Mutations in a minibinder against a DUF2642 protein

The target is a DUF2642 domain-containing protein from Bacillaceae.

Target sequence: MFFCCYRRYVEKIKHLLFSNRFAEFIQENTKKAVEEVVYSDTFKEYVINIIKEFQESPFKEIAEQYIGKEVVIETTAGPLEGVVIFVGDDYLELVESPTSTVLLPFTSIVTIQSA

Starting binder sequence: NNSSISRFTIRIVIFYKDSKTGEEYYEEFEFDVEVNADNAHEIVVDYGASILEEIRRALGDDLKHLTIRITKN

Predicted starting complex, target first:
Amino acid sequence: MFFCCYRRYVEKIKHLLFSNRFAEFIQENTKKAVEEVVYSDTFKEYVINIIKEFQESPFKEIAEQYIGKEVVIETTAGPLEGVVIFVGDDYLELVESPTSTVLLPFTSIVTIQSA
Amino acid sequence: NNSSISRFTIRIVIFYKDSKTGEEYYEEFEFDVEVNADNAHEIVVDYGASILEEIRRALGDDLKHLTIRITKN
Repeated sequence: MFFCCYRRYVEKIKHLLFSNRFAEFIQENTKKAVEEVVYSDTFKEYVINIIKEFQESPFKEIAEQYIGKEVVIETTAGPLEGVVIFVGDDYLELVESPTSTVLLPFTSIVTIQSA
Repeated sequence: NNSSISRFTIRIVIFYKDSKTGEEYYEEFEFDVEVNADNAHEIVVDYGASILEEIRRALGDDLKHLTIRITKN
């Protein structure tokens, strides 16, 4: 119980722990910034058209073969290296280091290969 | 060491295209969160995944690149 109590604290932590507020905080900051940069009408029109896009990425089954393994992933914005720890339906989780985890949608993957 | 509070930095990098104008945009968003739990990393990753899903659903094919990096401080 040491110096953590001085953190002052509980009110802030309650907001951060498990509340809809934590999820909404992250969503609001991301959406707010994106909306302010992208626009409002274009965003609405784009949501309406979301049903029309759909090319399945082949990378789910490929990425699943690499769970627990160190990989190099070429992405649409450059290479990433780390250990694949989770493969979801549309994205994977890559641990780059003991302190850094990257969430990467399959549509941003160009190649995956063993490191 | 059982630290009761963990602090993470979430950095989001987005490349996307405005479908009406054809213009491409690059965005970076960075913010900190503090979590008091033994499984704090898993909690923050789960919320990062929720953000990822919402961005992908909102932008669809106009989303050219997305990473969400979660760094423990």

All structures and binding outcomes described here are computed predictions, not measurements.

1. Binder residues Glu34, in strand 2, and Glu54, in helix 1, make no steady contact with the target. What do p.Glu34Ile and p.Glu54Asp do to the starting design? Result: The modelled interface deteriorates, and the starting design remains the incumbent, the best so far. The mutant cannot be placed confidently on the target, which the original contacts do not explain.

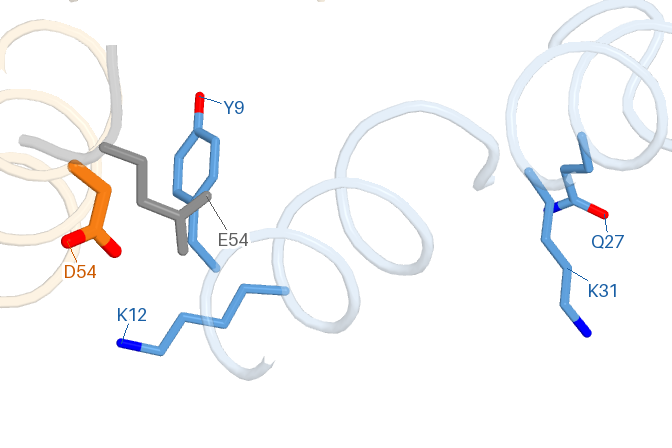
The p.Glu54Asp site, with the old side chain in gray, the new one in orange, and target Tyr9, Lys12, Gln27 and Lys31 in blue. Here and below, any dashes link polar atoms that lie close in one sampled model; the text follows the consensus of the predictions, so the two can differ.

2. In binder helix 1, His41 hydrogen-bonds to target Thr101, while Arg56 forms a salt bridge with target Asp90 and lies against it and Pro105. What follows from p.His41Met and p.Arg56Met, plus p.Asp18Ser away from the interface? Result: The set is predicted to be roughly neutral and is not kept. The binder shifts, Met41 and Ser18 have no lasting contacts, and Met56 still meets target Asp90 and Pro105. Neither lost polar interaction seems indispensable here.

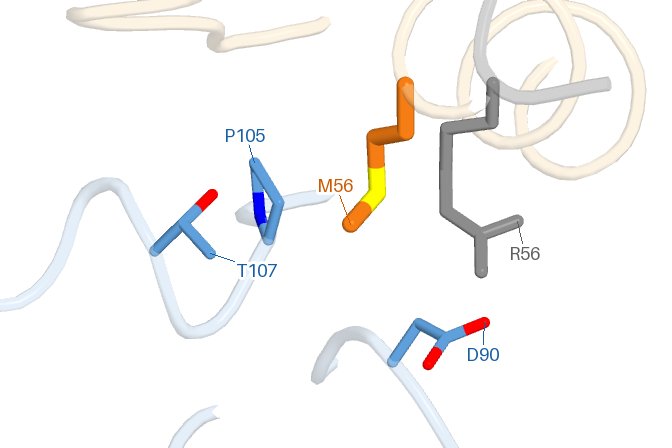
The p.Arg56Met site with target Asp90, Pro105 and Thr107.

3. Ile68, in binder strand 3, pairs its backbone with target Leu103 and packs against that residue; Tyr16, in binder strand 1, has no steady partner. How do p.Tyr16Phe and p.Ile68Phe fare? Result: They are predicted to be deleterious, and no reliable complex emerges. A rigid ring at position 68 may crowd the paired strands, although that mutation is not tested alone.

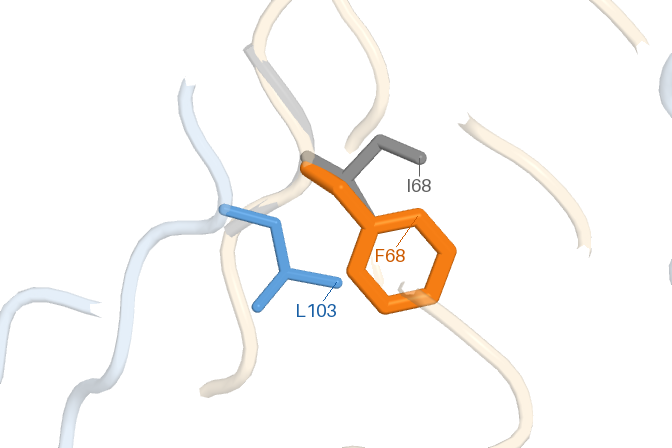
The p.Ile68Phe site beside target Leu103, with the mutant overlaid on the earlier pose.

4. On binder strand 3, Arg69 forms a salt bridge with target Glu96 and rests on Val102, and binder Ile70 pairs its backbone with target Thr101. What happens with p.Arg69Thr and p.Ile70Asn, joined by p.Glu54His at a noncontacting helix position? Result: The modelled interface deteriorates, leaving the binder's placement uncertain. Threonine cannot supply the salt bridge, and asparagine suits a strand less well than isoleucine, so either could contribute.

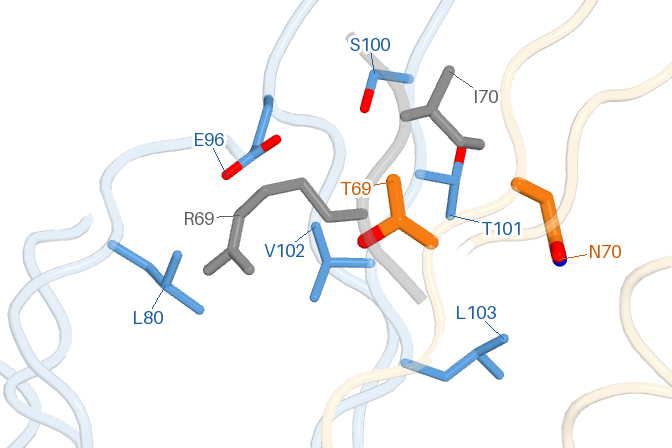
Mutations p.Arg69Thr and p.Ile70Asn with target Leu80, Glu96, Ser100, Thr101, Val102 and Leu103.

5. Ser19 and Asp61 lie in binder loops, and neither touches the target consistently. What is the effect of p.Ser19Leu with p.Asp61Pro? Result: The modelled interface improves greatly, and this mutant becomes the incumbent. The binder settles differently, yet neither new residue gains a steady partner, so direct contacts do not explain the gain. Proline might stiffen the loop leading into strand 3, but its share cannot be separated from that of leucine.

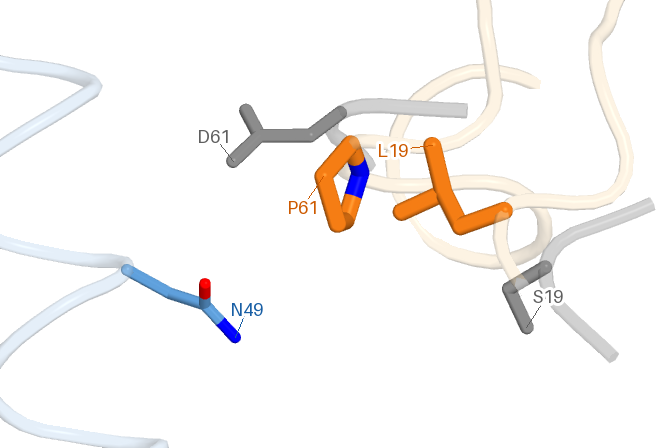
Mutations p.Asp61Pro and p.Ser19Leu with target Asn49, the earlier binder overlaid on the mutant's pose.

6. In binder strand 3, His65 hydrogen-bonds to and packs against the target loop at Thr76 and Ala77. Binder Leu66 meets target Pro105 and makes a backbone hydrogen bond to Ser108, while binder His41 bonds to target Thr101. What comes of p.His41Tyr, p.His65Tyr and p.Leu66Ile? Result: The trio is predicted to be strongly deleterious, with no dependable docking. Tyrosine may be too long to reproduce histidine's hydrogen bonds, and isoleucine's different branching could disturb packing.

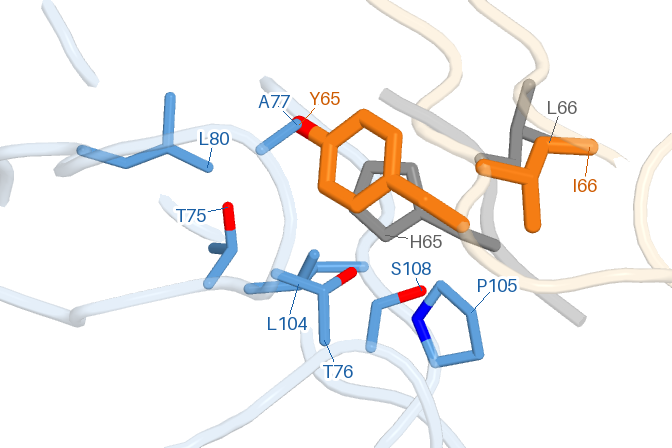
Mutations p.His65Tyr and p.Leu66Ile with target Thr75, Thr76, Ala77, Leu80, Leu104, Pro105 and Ser108.

7. Ile14 and Tyr16, in binder strand 1, only graze target Ile13 and Val10, respectively. How does the design respond to p.Ile14Val and p.Tyr16Asn? Result: The modelled interface deteriorates sharply, and the arrangement of the two chains becomes uncertain. Such faint contacts hardly account for this; the smaller side chains may instead weaken the binder's own fold.

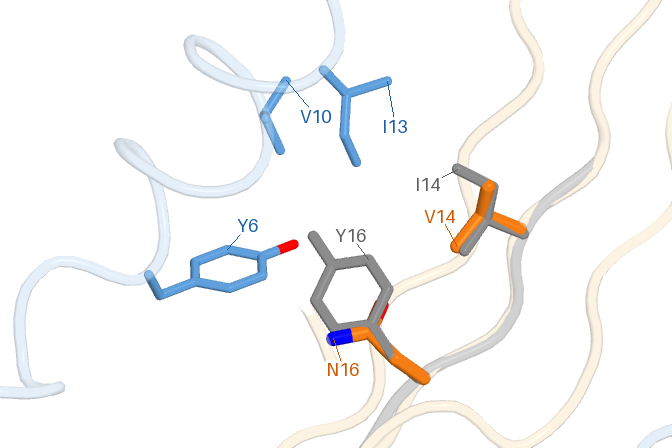
Mutations p.Tyr16Asn and p.Ile14Val, overlaid on the earlier pose, with target Tyr6, Val10 and Ile13.

8. Along binder strand 3, Thr67 and Arg69 lie against target Val102, Arg69 pairs with target Glu96, and Thr71 brushes target Thr99 and Ser100. What do p.Thr67Val, p.Arg69Ser and p.Thr71Asn do? Result: A strongly deleterious effect is predicted, and no trustworthy pose is found. As in mutant 4, a short neutral residue replaces Arg69, making the missing charge and reach plausible but unisolated causes.

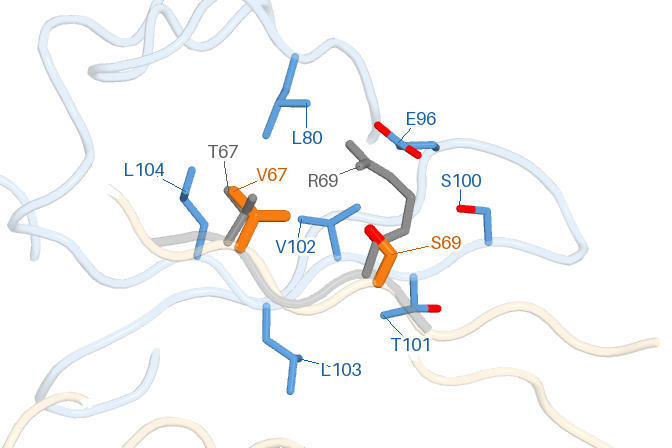
Mutations p.Arg69Ser and p.Thr67Val with target Leu80, Glu96 and Ser100 through Leu104.

9. Ala49, in binder helix 1, touches target Tyr91, and Lys64, in binder strand 3, makes a backbone hydrogen bond to target Thr76. How do p.Ala49Val and p.Lys64Arg compare with the incumbent? Result: The pair is predicted to be beneficial and is carried forward. Both contacts persist as the binder repositions. Valine may offer the tyrosine ring more nonpolar surface, though the arginine could also matter.

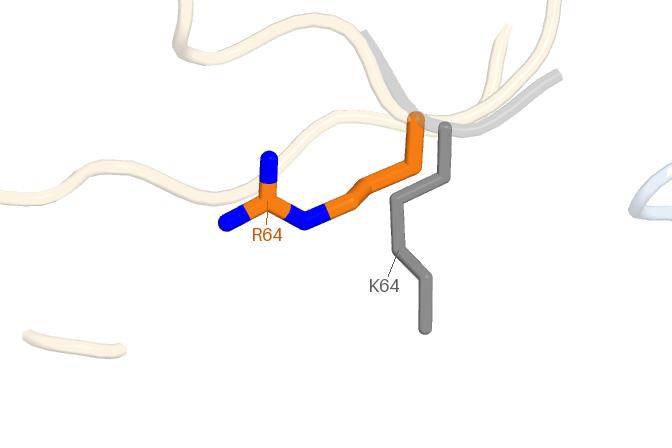
The p.Lys64Arg site, with no target residue near enough to be drawn.

10. Glu53, in binder helix 1, sits near the similarly charged target Asp90. Binder Thr67 and Arg69 both touch target Val102, with Arg69 also bridging to target Glu96. What is expected from p.Glu53Asp, p.Thr67Ile and p.Arg69Gly? Result: The modelled interface deteriorates severely, and the binder has no well-defined placement. Aspartate retains the negative charge, while glycine removes the bridging side chain and may loosen the strand.

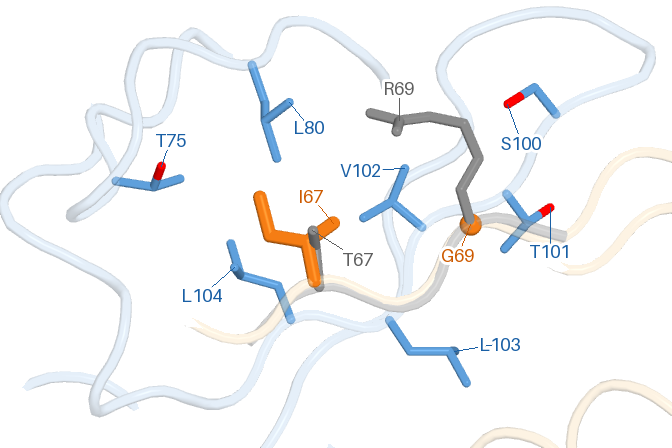
Mutations p.Thr67Ile and p.Arg69Gly, overlaid on the earlier pose, with target Thr75, Leu80 and Ser100 through Leu104.

11. Phe15, in binder strand 1, rests on target Ala77; binder Glu53 is near target Asp90; and Lys72, in binder strand 3, pairs its backbone with target Thr99. What follows from p.Phe15Ser, p.Glu53Asp and p.Lys72Pro? Result: Together they are predicted to be highly deleterious, yielding no credible complex. Proline lacks a backbone amide hydrogen and could disrupt strand pairing, although the other mutations may add to the cost.

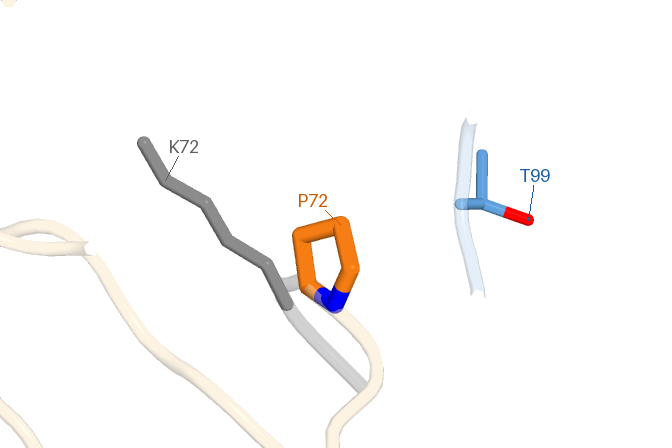
The p.Lys72Pro site with target Thr99.

12. Binder Thr67 contacts target Val102, while binder Ile70 pairs with the backbone of target Thr101 and leans on Leu103. What happens with p.Thr67Lys and p.Ile70Val? Result: The modelled interface deteriorates. In a shifted pose, Lys67 reaches target Leu80 as well as Val102. Val70 keeps its backbone bond but loses target Leu103, which binder Val49 now touches. The contacts give no clear explanation, though a charge beside nonpolar residues may be unfavorable.

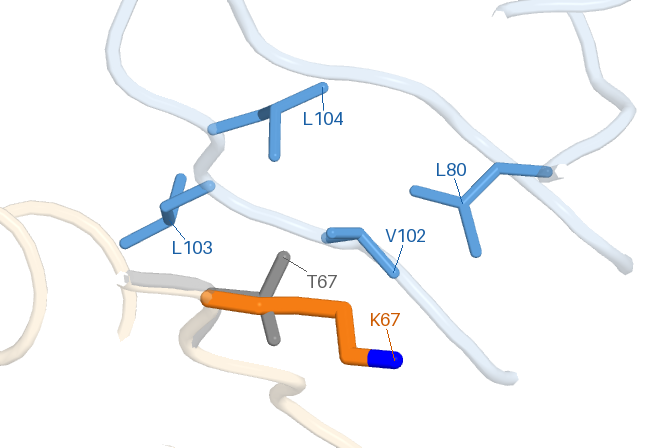
The p.Thr67Lys site with target Leu80, Val102, Leu103 and Leu104, the earlier binder overlaid on the mutant's pose.

13. Binder His41 hydrogen-bonds to target Thr101, and binder Glu53 lies close to the acidic target Asp90. How do p.His41Phe and p.Glu53Leu fare? Result: This mutant is predicted to be strongly deleterious. The binder moves, Phe41 rests on target Thr101 without a hydrogen bond, and Leu53 has no stable partner. Any relief of charge repulsion seems outweighed, perhaps by a poor fit of the phenyl ring.

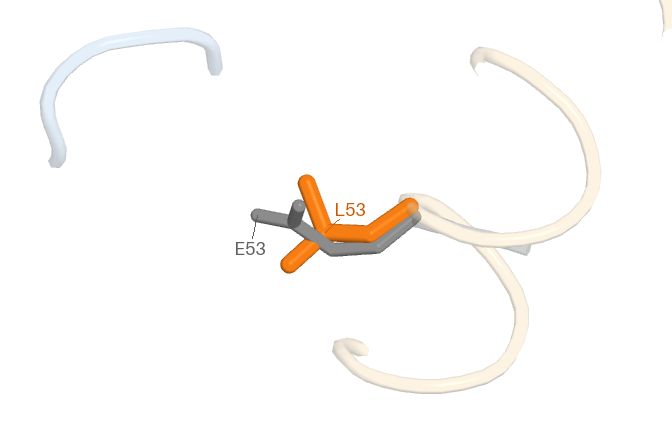
The p.Glu53Leu site, the earlier binder overlaid on the mutant's pose, with no target residue close enough to show.

14. Binder His41 and the backbone of binder Ile70 both bond to target Thr101, and Ile70 also touches target Leu103. What does p.His41Phe do alongside p.Ile70Val? Result: The modelled interface deteriorates. Phe41 spreads over target Thr99, Ser100 and Thr101, and Val70 keeps only its backbone bond. Binder Val45 and Val49 gain target Thr101 and Leu103, respectively, and binder Glu53 no longer lies near target Asp90. The added packing may not repay the contacts lost at the mutated positions.

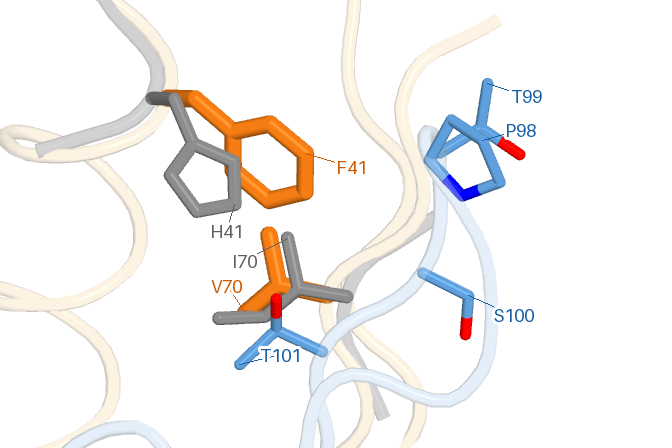
Mutations p.Ile70Val and p.His41Phe with target Pro98 through Thr101, the earlier binder overlaid on the mutant's pose.

15. In the binder helix, His41 bonds to target Thr101 and Val49 sits against target Tyr91. What is the effect of p.His41Gln with p.Val49Phe? Result: The prediction is strongly deleterious. Gln41 scarcely reaches target Thr101, while Phe49 stays on target Tyr91 in an altered pose. The large ring may displace the helix, or glutamine may substitute poorly for histidine.

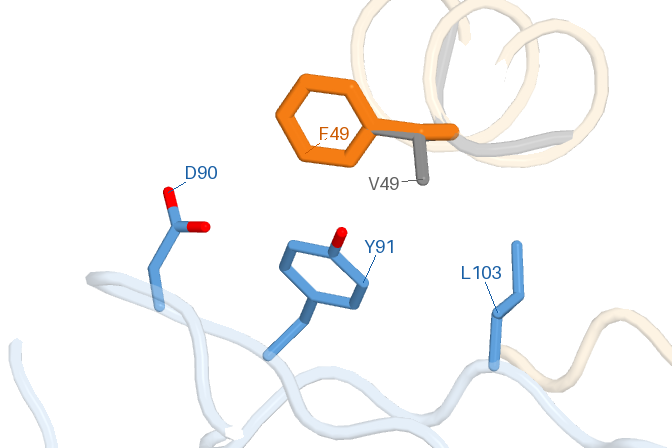
The p.Val49Phe site with target Asp90, Tyr91 and Leu103, the earlier binder overlaid on the mutant's pose.

16. Binder Val49 contacts target Tyr91, and one helical turn away Glu53 neighbors target Asp90. What comes of p.Val49Ala and p.Glu53Leu? Result: The pair is predicted to be about neutral, so the incumbent stays. Ala49 still touches target Tyr91, Leu53 meets target Asp90, and binder Val45 gains packing against target Glu93. The mutations may offset each other. Leucine's tolerance here suggests that Phe41 is the likelier liability in mutant 13.

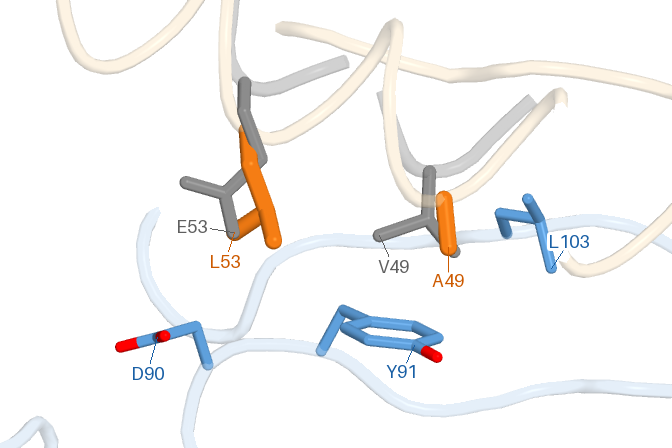
Mutations p.Val49Ala and p.Glu53Leu with target Asp90, Tyr91 and Leu103.

17. Val45, in binder helix 1, lightly brushes target Glu93 and Leu103. Binder His65 hydrogen-bonds to target Thr76 and nestles against it and Ala77. What do p.Val45Arg and p.His65Ser do? Result: The modelled interface deteriorates markedly. Arg45 gains a salt bridge to target Glu93, but Ser65 only skims its target neighbors. As the pose changes, binder Phe15 loses target Ala77 and binder His41 loses its bond to target Thr101. These losses probably outweigh the new charge pair.

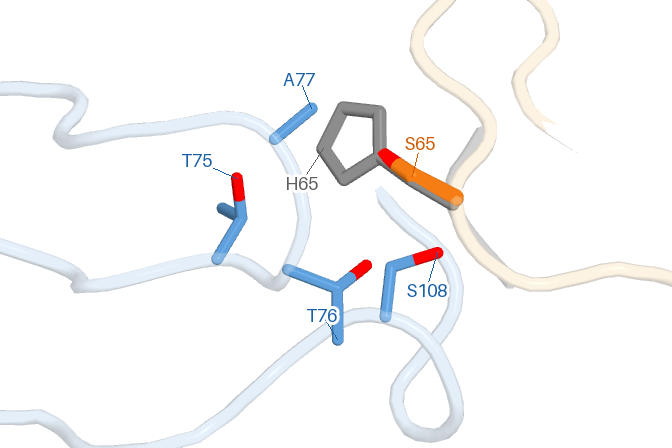
The p.His65Ser site with target Thr75, Thr76, Ala77 and Ser108, the earlier binder overlaid on the mutant's pose.

18. Binder Phe15 touches target Ala77, binder Arg56 forms a salt bridge with target Asp90, and binder Ile70 engages target Thr101 and Leu103. How does the design respond to p.Phe15Ile, p.Arg56Met and p.Ile70Val? Result: The modelled interface improves, and all three pass into the incumbent. Ile15 only grazes target Ala77, Met56 lies against target Asp90 and Pro105, Val70 keeps its backbone bond, and binder Val49 gains target Leu103. Nonpolar packing may compensate for the salt bridge, but no single mutation earns the credit: Met56 also occurs in a neutral mutant, and Val70 in two deleterious ones.

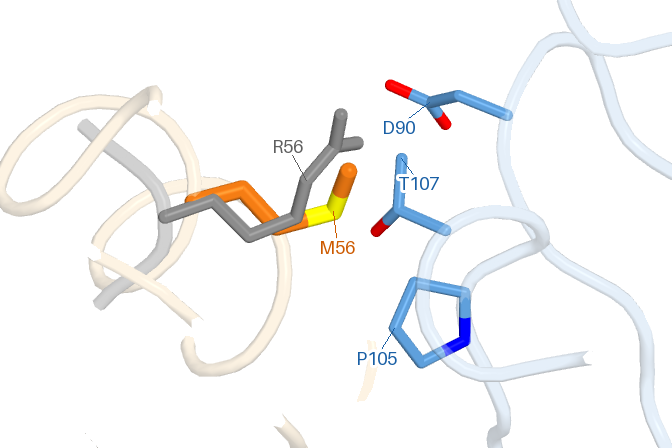
The p.Arg56Met site beside target Asp90, Pro105 and Thr107.

19. Binder Glu53 remains near the like charge of target Asp90, and binder His65 packs against and hydrogen-bonds to target Thr76 and Ala77. What follows from p.Glu53Lys and p.His65Met? Result: The combination is predicted to be highly deleterious. The binder shifts, and Lys53 forms a salt bridge with target Asp90 and touches Tyr91, while Met65 retains only packing against target Ala77. As in mutant 17, a new charge pair appears unable to make up for the histidine's hydrogen bonds.

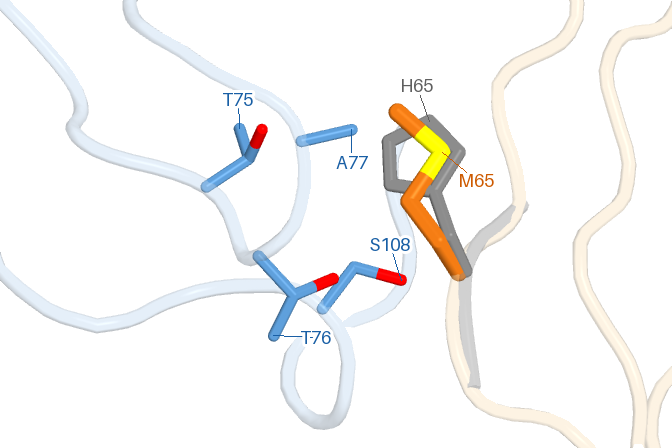
The p.His65Met site with target Thr75, Thr76, Ala77 and Ser108, the earlier binder overlaid on the mutant's pose.

The best design overall is mutant 18, whose interface is confidently modelled and predicted to be far better than that of the starting design. It carries p.Phe15Ile, p.Ser19Leu, p.Ala49Val, p.Arg56Met, p.Asp61Pro, p.Lys64Arg and p.Ile70Val.

Final binder sequence: NNSSISRFTIRIVIIYKDLKTGEEYYEEFEFDVEVNADNAHEIVVDYGVSILEEIMRALGPDLRHLTIRVTKN

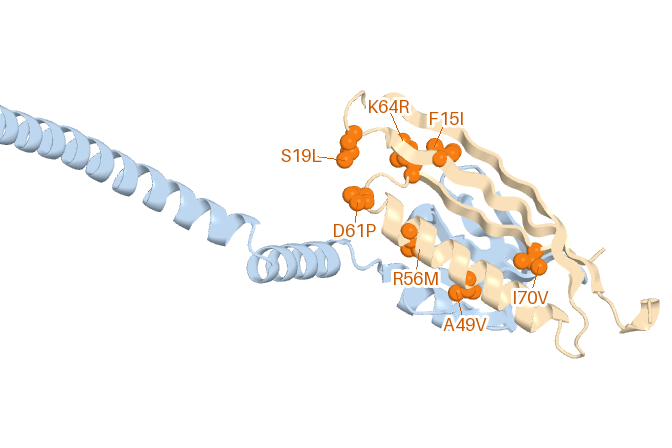
The final complex, with the target in pale blue, the binder in pale orange, and side chains that differ from the start as orange spheres.

The predictions favor a binder whose strand 3 pairs with the target backbone, joining binder positions 68, 70 and 72 to target Leu103, Thr101 and Thr99. Isoleucine suits position 68, and isoleucine or valine suits 70. On the same strand, they favor His65 for hydrogen bonds to target Thr76 and Ala77, Leu66 against target Pro105, Thr67 against target Val102, and the long, positive Arg69 for target Glu96. Every mutant replacing binder His65, Thr67 or Arg69 fares worse, although each also carries other mutations.

On the binder helix, the predictions favor histidine at 41 for target Thr101, a small nonpolar residue at 49 and leucine at 52 over target Tyr91 and Leu103, and a long side chain, not necessarily charged, at 56 beside target Asp90 and Pro105. They also favor keeping the binder loop pair Leu19 and Pro61, despite its lack of steady target contacts.

With the caution that mutations are tested only in groups, the predictions disfavor glycine or proline in the pairing strand, phenylalanine or tyrosine at binder position 41, phenylalanine at 49 or 68, and shrinking binder Ile14 and Tyr16 together. They also disfavor gaining a salt bridge to target Asp90 or Glu93 while giving up binder His65.